# Antibody mutations against a DUF4274 protein

The target is a DUF4274 domain-containing protein from Actinomycetes, possibly just one domain of it. The site spans several helices, a strand, and loops rich in acidic residues and prolines.

Target sequence: MHCDDEEFEQLRLLDRLRRDNPVLTAWLTRHSNAFPAWTSRHKGVWDFSLDSLDRLETLVRAAYPGYDEARDGEDGDLLPVAAWYLGEVHNRHFGTSWQYHPDSPTAAGPRIRPFVMPPWERIFDYEDEDGIEDDARPMFTPMEALYRLFVPGTPPLRDGSPYEPTA

Starting antibody Fv: VH: EVQLVESGGGLVQPKGSLKLSCAASGFTFSKYWMNWVRQAPGKGLEWVARIYDEKLSYATYYADSVKDRFTISRDDSQSMLYLQMNNLKTEDTAMYYCVRESPKYPDYIQIEVLDYWGQGTLVTVSA VL: DIQMTQSTSSLSASLGDRVTISCRASQDIYGYLNWYQQKPDGTVKVLIYYTSKLHSGVPSRFSGSGSGTDYSLTISNLEQEDIATYFCQQSFQLPLTFGGGTKLEIK

Predicted structure:
């Protein structure tokens, strides 16, 4: 089925573009380099454990009175590194990896909001009614997850991942 | 393809009870959140309840209008969704829809969508 | 709770027309707005999610737009099969809430 093979290859090429994006690389470098100073400003045990997500949730909830205030803090001191940390925890415990696409939206103009998803090699684990021709891998956007802590009924940050732990 | 078939509707007196069922097929039922949505005759749609999957411990949420009277449940081994309705009121008269809820990722943001609906089953609460 | 208002309860238009159905939220819903079509026989299908994204199999004559509290569904080149009631729904937070519906009649 040549059309299916071409569409599948297009999904693979898009995955590589998102994974190997220079904007993503710069964002990751910036926030990994900022992390040590961030841990000095925000006391806690930051060991990339799932338990540390409870501490992250407490820190973020204490910093803002609500959803709009948290979104206004997107480019402040706390949230960018917190988002990076949350994604790194996901990568370590769920086998995800970072992605970025330049068309990612922002309400106030372009913002960089990288996400994580399972690696391409696991794409056959994810299927919907359209089959494999659509990329059905769940996506997780750490910055959005941090904002949604202020929406009533949101699960704890530790429980909010769409992924199963890796063995 | 995706199918949701409700049953168990009927005529019941106020303060009575009724249990609705929904048989699901054509998809992996256990991986999806499920909902009941109702529509009173000549009226709009009203969300009634959601039940999560096993990953979220089958957590449940209810509209205030039915809280403490209705219980949503599921049986993943049989691909069945249920709604136990107790202490029924005339205001509960409606067509009840079984509805699948799916995550979508437009612009890399997780959005929940009520993407497949059953045909509905009519519940009439009348003295 | 977030209240969703469709101020027009019914609408008549001719085949081939372009119509716009409005929806307003009682607070910002940040684009978490879906549209559903209910045919006269009661069948309900999702048309659009996240303001403007077409669900699989939905004809391109359907489009959505909006931001903040104000959203709209546009149907271009109306066809007979578009006779239906259209509902907006916010998916930002629980409880999920629907607009009151806009019934579209042709002729």
């Amino acid at each position: 089925m040549h059309c299916d093979d071409e569409e599948f290859e297009q999904l693979r090429l898009l995955d590589r573009l998102r994974r190997d994006n220079p904007v993503l690389t710069a964002w990751l470098t910036r926030h990994s380099n900022a992390f040590p100073a961030w841990t000095s400003r925000h006391k806690g045990v930051w060991d990339f454990s799932l338990d540390s997500l409870d501490r992250l949730e407490t820190l973020v909830r204490a910093a803002y009175p609500g959803y709009d205030e948290a979104r206004d803090g997107e480019d402040g001191d706390l949230l960018p590194v917190a988002a990076w940390y949350l994604g790194e925890v996901h990568n370590r415990h769920f086998g995800t990896s970072w992605q970025y696409h330049p068309d990612s939206p922002t309400a106030a103009g372009p913002r960089i909001r990288p996400f994580v998803m399972p690696p391409w090699e696991r794409i056959f684990d994810y299927e919907d009614e359209d089959g494999i021709e659509d990329d059905a891998r769940p996506m997780f956007t750490p910055m959005e997850a941090l904002y949604r802590l202020f929406v009533p009924g949101t699960p704890p940050l530790r429980d909010g991942s769409p992924y199963e732990p890796t063995a | 393809e995706v199918q949701l078939v409700e049953s168990g509707g009927g005529l019941v007196q106020p303060k009575g009870s009724l249990k609705l069922s929904c048989a699901a097929s054509g998809f992996t039922f256990s991986k999806y959140w499920m909902n009941w949505v109702r529509q009173a005759p000549g009226k709009g749609l009203e969300w009634v309840a959601r039940i999560y999957d096993e990953k979220l411990s089958y957590a449940t949420y209810y509209a205030d209008s039915v809280k403490d009277r209705f219980t949503i449940s599921r049986d993943d081994s049989q691909s069945m969704l249920y709604l136990q309705m107790n202490n029924l009121k005339t205001e509960d008269t409606a067509m009840y829809y079984c509805v699948r809820e799916s995550p979508k990722y437009p612009d890399y943001i997780q959005i929940e969508v009520l993407d497949y609906w059953g045909q509905g089953t009519l519940v009439t609460v009348s003295a | 709770d977030i209240q969703m208002t469709q101020s027009t309860s019914s609408l008549s238009a001719s085949l081939g027309d372009r119509v716009t159905i409005s929806c307003r939220a009682s607070q910002d819903i940040y684009g978490y707005l879906n549209w559903y079509q209910q045919k006269p026989d009661g069948t309900v299908k999702v048309l659009i999610y996240y303001t403007s994204k077409l669900h699989s199999g939905v004809p391109s004559r359907f489009s959505g737009s909006g931001s903040g509290t104000d959203y709209s569904l546009t149907i271009s080149n109306l066809e007979q099969e578009d006779i239906a009631t259209y509902f907006c729904q916010q998916s930002f937070q629980l409880p999920l809430t629907f607009g009151g519906g806009t019934k579209l009649e042709i002729k």

Numbering runs sequentially along each chain, not by an antibody scheme. All structures and effects on binding here are computed, not measured. Each mutant is built on and compared with the template, the best design so far.

## Heavy-chain Y116R

Heavy-chain Tyr116, in CDR-H3, only grazes target Glu129. What does arginine do here?

Prediction: The mutant comes out ahead and becomes the template. Arg116 forms a salt bridge with Glu129, which probably outweighs a hydrogen bond lost between heavy-chain Lys55 and the backbone of target Tyr163.

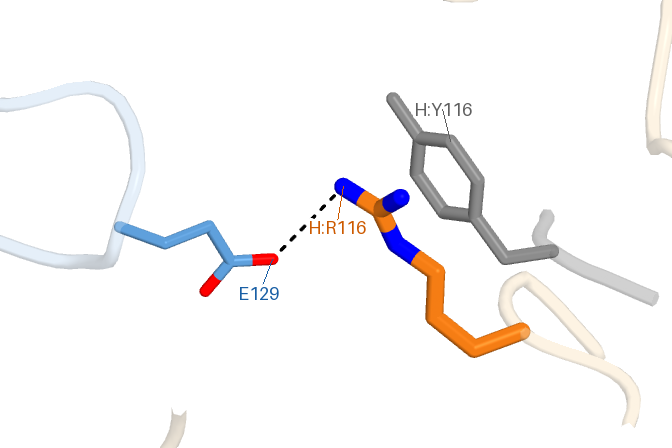
Heavy-chain Y116R beside target Glu129, with the old side chain gray, the new one orange and target residues blue. Only one of the repeated predictions is pictured each time, with dashes for its possible hydrogen bonds; the text counts only contacts that most of the models share.

## Heavy-chain R100I

Heavy-chain Arg100, also in CDR-H3, makes its own salt bridge with target Glu129. How does isoleucine compare?

Prediction: It comes out behind. Ile100 has no lasting target contact, and heavy-chain Val2 leaves Glu129 too. An uncharged side chain cannot replace the ion pair, the likely cost.

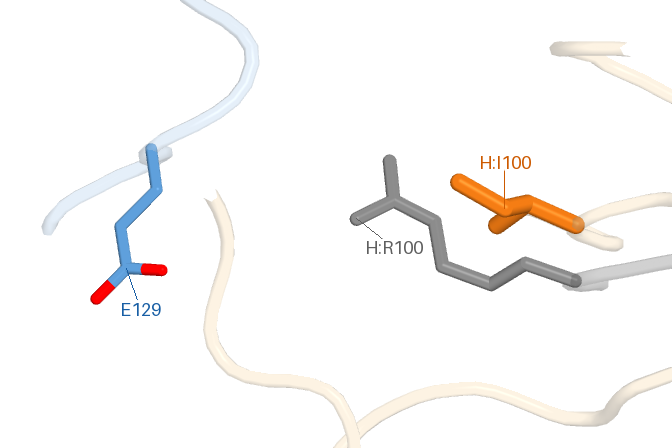
Heavy-chain R100I with target Glu129.

## Light-chain F92L

Light-chain Phe92, in CDR-L3, rests against target Tyr67 and Val151, and its backbone hydrogen-bonds to Arg148. What happens with leucine?

Prediction: The mutant falls far behind. Leu92 keeps the Arg148 and Val151 contacts but loses Tyr67, suggesting that the aromatic ring's reach matters. Elsewhere, heavy-chain Tyr108 leaves target Arg18, while light-chain Ser56 gains a hydrogen bond to target Glu133.

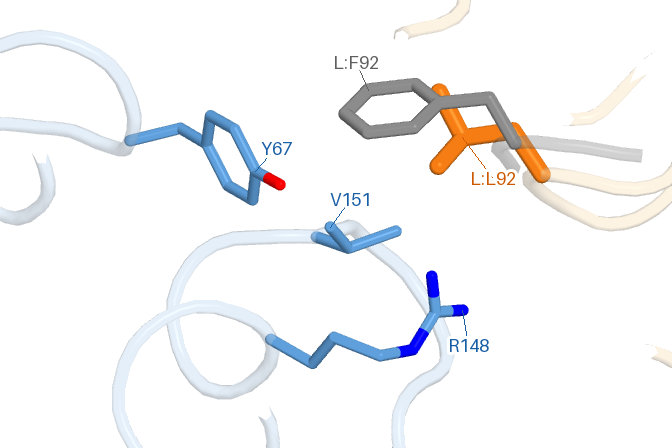
Light-chain F92L with target Tyr67, Arg148 and Val151.

## Heavy-chain L56F

Heavy-chain Leu56, in CDR-H2, lies against target Pro155 and Asp159. How does phenylalanine fare?

Prediction: The two designs finish about level, so Leu56 stays. Phe56 touches Pro155 and Gly160, while heavy-chain Lys55 loses its hydrogen bond to the backbone of target Ser161. This loop seems to accept either hydrophobic shape.

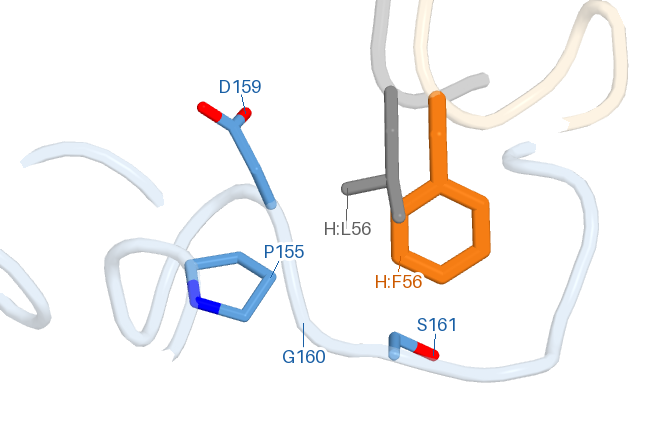
Heavy-chain L56F with target Pro155, Asp159, Gly160 and Ser161.

## Heavy-chain F27V and light-chain F92V

Heavy-chain Phe27, in CDR-H1, brushes target Glu129, while light-chain Phe92 contacts target Tyr67, Val151 and Arg148. What if both become valine?

Prediction: The pair lands far behind, with no reliable binding arrangement to inspect. Given the leucine result, shrinking position 92 is a plausible cause, but F27V may contribute.

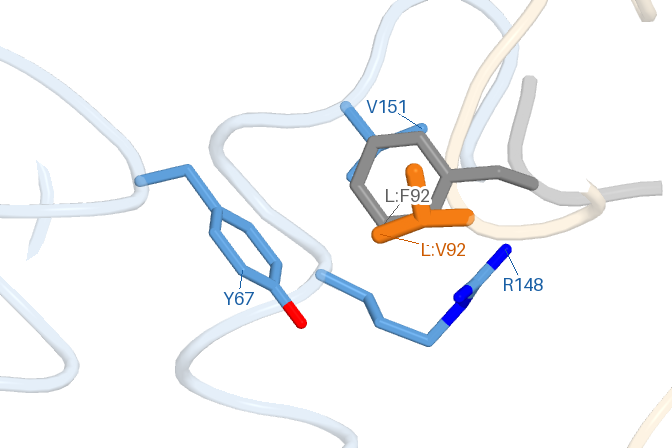
The light-chain F92V site with target Tyr67, Arg148 and Val151.

## Heavy-chain R100L

Heavy-chain Arg100 still pairs with target Glu129. What does leucine make of this position?

Prediction: This mutant trails the template. Leu100 makes no stable target contact, heavy-chain Arg116 switches from Glu129 to target Asp130, and heavy-chain Lys55 regains its bond to target Tyr163. Two hydrophobic replacements now point to the value of the positive charge.

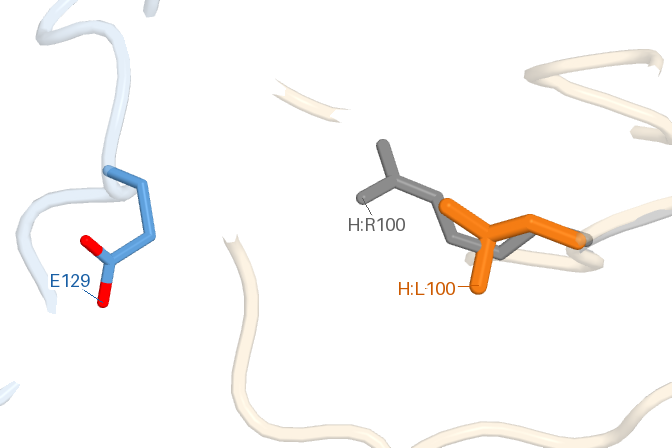
Heavy-chain R100L with target Glu129.

## Heavy-chain Y52W and light-chain S56Y

Heavy-chain Tyr52, in CDR-H2, skims target Gly153, and light-chain Ser56, in CDR-L2, has no regular target partner. What follows from tryptophan and tyrosine, respectively?

Prediction: The double mutant moves ahead, and both mutations enter the template. Trp52 still only skims Gly153, but Tyr56 packs against target Ile132. Heavy-chain Thr28 and Tyr32 now hydrogen-bond to target Glu129, displacing Val2 and the two arginines; Arg100 and Arg116 pair with target Asp130 instead. The added packing and rearranged bonds may both help, and neither mutation can be credited alone.

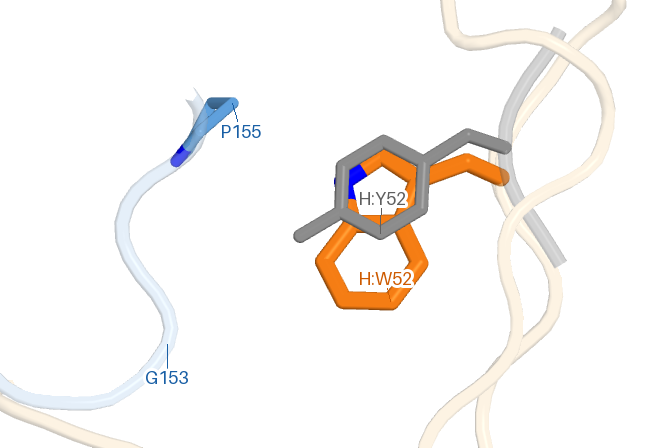
Heavy-chain Y52W with target Gly153 and Pro155.

## Heavy-chain L56R and light-chain Y30R

Heavy-chain Leu56 touches target Pro155 and Asp159. Light-chain Tyr30, in CDR-L1, sits against target Tyr67 and Arg71 and hydrogen-bonds to Asp68. How do two arginines compare?

Prediction: They come out behind. Arg56 hydrogen-bonds to the backbones of target Asp159 and Ser161. Arg30 keeps Tyr67 and forms a salt bridge with Asp68, but lies close to positively charged Arg71. That repulsion may contribute, as may the loss of the heavy-chain Thr28 and Tyr32 bonds to target Glu129.

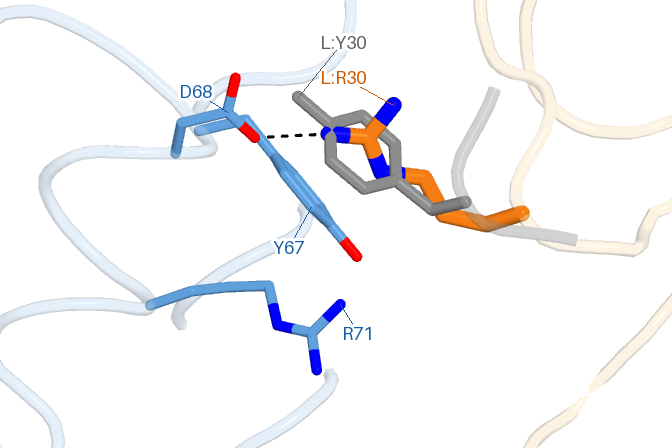
Light-chain Y30R with target Tyr67, Asp68 and Arg71.

## Heavy-chain Y105H and Y108L

In CDR-H3, heavy-chain Tyr105 covers target Pro138 and Met139. Tyr108 contacts target Arg18, His101, Ser104, Phe115 and Met139, and its backbone hydrogen-bonds to Thr141. What do histidine at 105 and leucine at 108 do?

Prediction: The design drops far behind. His105 retains both partners, but Leu108 loses Arg18, Ser104 and Thr141. The antibody shifts, and heavy-chain Thr28 and Tyr32 release target Glu129. Reduced packing at 108 is a likely factor, though this pair cannot establish that.

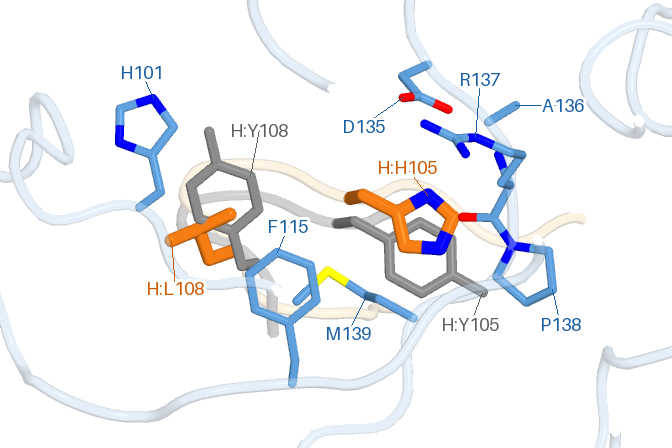
Heavy-chain Y108L and Y105H with target residues including His101, Phe115, Pro138 and Met139.

## Heavy-chain R116Y and light-chain Q93M

Heavy-chain Arg116 forms a salt bridge with target Asp130, and light-chain Gln93, in CDR-L3, leans on target Pro152. What comes of restoring tyrosine at 116 and placing methionine at 93?

Prediction: The combination ends up far behind. Met93 keeps Pro152, Tyr116 scarcely reaches Asp130, and heavy-chain Thr28 and Tyr32 lose target Glu129. Losing the salt bridge fits the earlier Y116R result, but methionine's share is unknown.

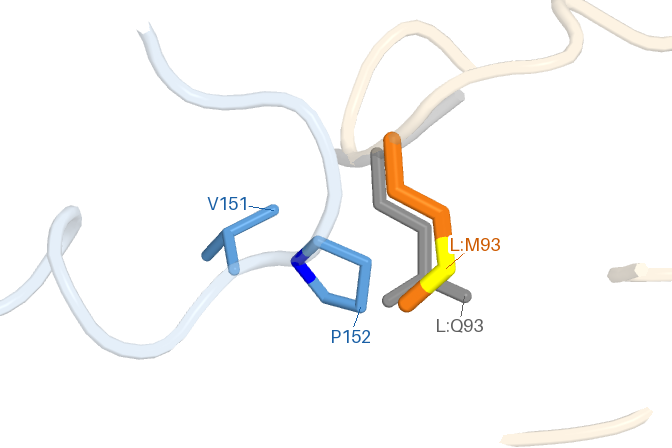
Light-chain Q93M with target Val151 and Pro152.

## Heavy-chain Q110I

Heavy-chain Gln110, in CDR-H3, makes only glancing contact with target Met139. What is the effect of isoleucine?

Prediction: It puts the mutant far behind. Ile110 touches Met139 just as lightly, so local contacts do not explain the drop. Heavy-chain Arg100 moves from target Asp130 to Glu129, which Thr28 releases; perhaps the branched side chain alters the loop's shape.

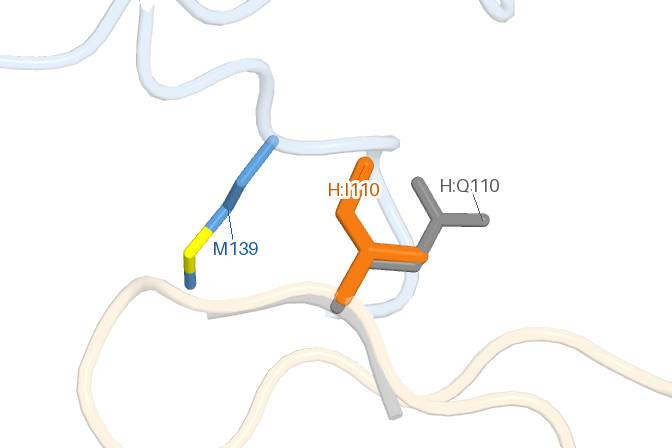
Heavy-chain Q110I with target Met139.

## Heavy-chain W52H and Y108W

Heavy-chain Trp52 grazes target Gly153, while Tyr108 spans target Arg18, His101, Ser104, Phe115, Met139 and Thr141. How do histidine at 52 and tryptophan at 108 fare?

Prediction: Together they fall behind. His52 brushes target Pro155, and Trp108 loses Arg18 and Ser104 while keeping the rest. Heavy-chain Tyr32 and light-chain Gln93 also lose their target contacts. The larger ring may fit less well, but either mutation could be responsible.

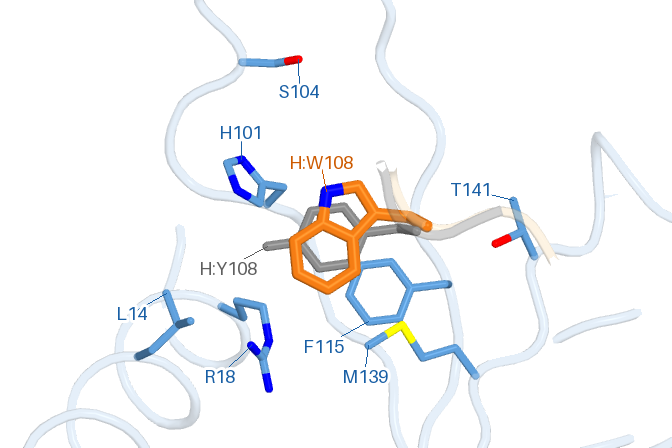
Heavy-chain Y108W with target residues including Arg18, His101, Ser104, Phe115, Met139 and Thr141.

## Heavy-chain Y108L

Heavy-chain Tyr108 has the same broad set of target partners, including Arg18, His101 and Phe115. What does leucine do on its own?

Prediction: The single mutant comes out far behind. Leu108 retains only target Phe115 and the backbone bond to Thr141, and target Glu129 trades heavy-chain Thr28 and Tyr32 for Val2 and the arginines. Leucine probably cannot cover the surface that tyrosine's ring and hydroxyl span.

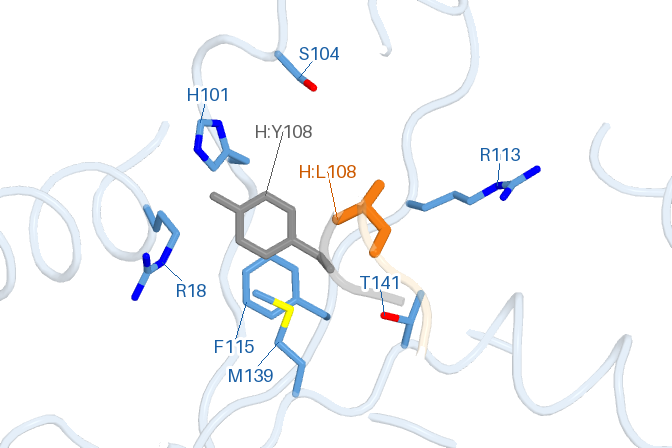
Heavy-chain Y108L with target residues including Arg18, His101, Ser104, Phe115, Met139 and Thr141.

## Heavy-chain K31E

Heavy-chain Lys31, in CDR-H1, lightly touches target Glu127 and Glu129. What happens when it becomes glutamate?

Prediction: The mutant finishes far behind, and no dependable complex emerges. Repulsion from the acidic loop is the likely reason, since charges can act without close packing.

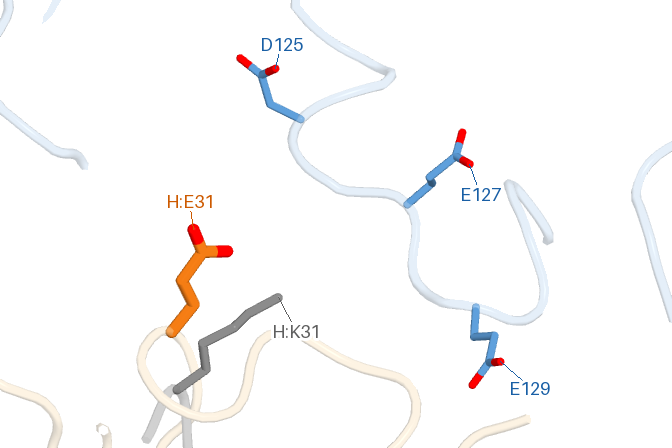
The heavy-chain K31E site with target Asp125, Glu127 and Glu129.

## Light-chain Y30F

Light-chain Tyr30 packs against target Tyr67 and Arg71 and hydrogen-bonds to Asp68. How does phenylalanine, which lacks the hydroxyl, compare?

Prediction: It trails by a wide margin. Phe30 keeps the packing but loses the Asp68 bond, suggesting that the hydroxyl is important. Heavy-chain Thr28 and Tyr32 again give up target Glu129, which may add to the cost.

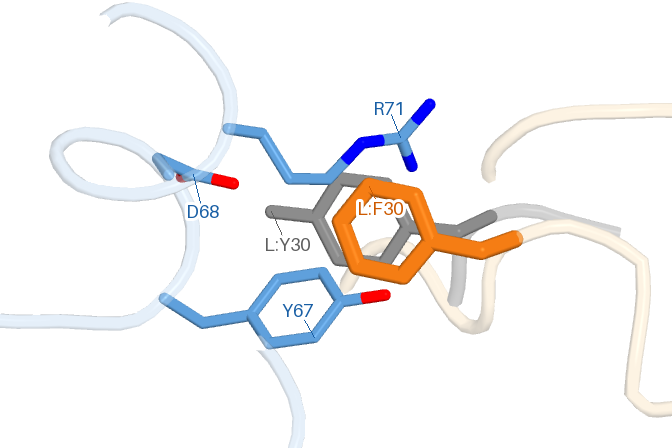
Light-chain Y30F with target Tyr67, Asp68 and Arg71.

## Heavy-chain F27Y

Heavy-chain Phe27 just reaches target Glu129. What does an added hydroxyl change?

Prediction: Mutant and template are roughly even, so Phe27 stays. Tyr27 remains marginal to the interface, which probably explains the tie, although heavy-chain Tyr32 loses its bond to Glu129.

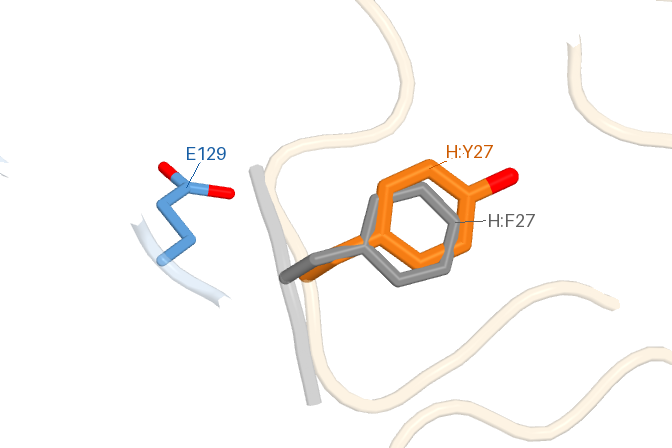
Heavy-chain F27Y with target Glu129.

## The best design

The best design carries heavy-chain Y52W and Y116R with light-chain S56Y. It comes out far ahead of the starting antibody in the prediction, with a confidently modelled interface.

Final sequence: VH: EVQLVESGGGLVQPKGSLKLSCAASGFTFSKYWMNWVRQAPGKGLEWVARIWDEKLSYATYYADSVKDRFTISRDDSQSMLYLQMNNLKTEDTAMYYCVRESPKYPDYIQIEVLDRWGQGTLVTVSA VL: DIQMTQSTSSLSASLGDRVTISCRASQDIYGYLNWYQQKPDGTVKVLIYYTSKLHYGVPSRFSGSGSGTDYSLTISNLEQEDIATYFCQQSFQLPLTFGGGTKLEIK

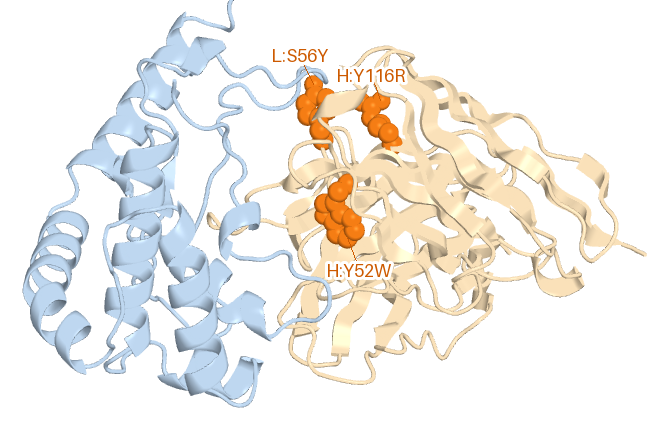
The whole final complex, with the target pale blue, the antibody pale orange and side chains that differ from the start as orange spheres.

## What this target wants

The predictions favor three aromatic anchors. Heavy-chain Tyr108 spans the surface around target Arg18, His101, Phe115 and Met139. Light-chain Phe92 reaches target Tyr67 and Val151, and light-chain Tyr30 combines ring packing with a hydrogen bond to target Asp68.

Facing the target's acidic loop from Glu127 to Asp130, they favor positive charge: heavy-chain Lys31, Arg100 and Arg116. Heavy-chain Trp52 and light-chain Tyr56 are favored as a pair, while heavy-chain positions 27 and 56 tolerate the conservative swaps tried.

The predictions argue against leucine at heavy-chain 108 or light-chain 92, removing the light-chain Tyr30 hydroxyl, hydrophobic residues at heavy-chain 100 and negative charge at heavy-chain 31. They also favor keeping heavy-chain Gln110 over isoleucine, a reminder that a residue with little target contact is not necessarily free to change.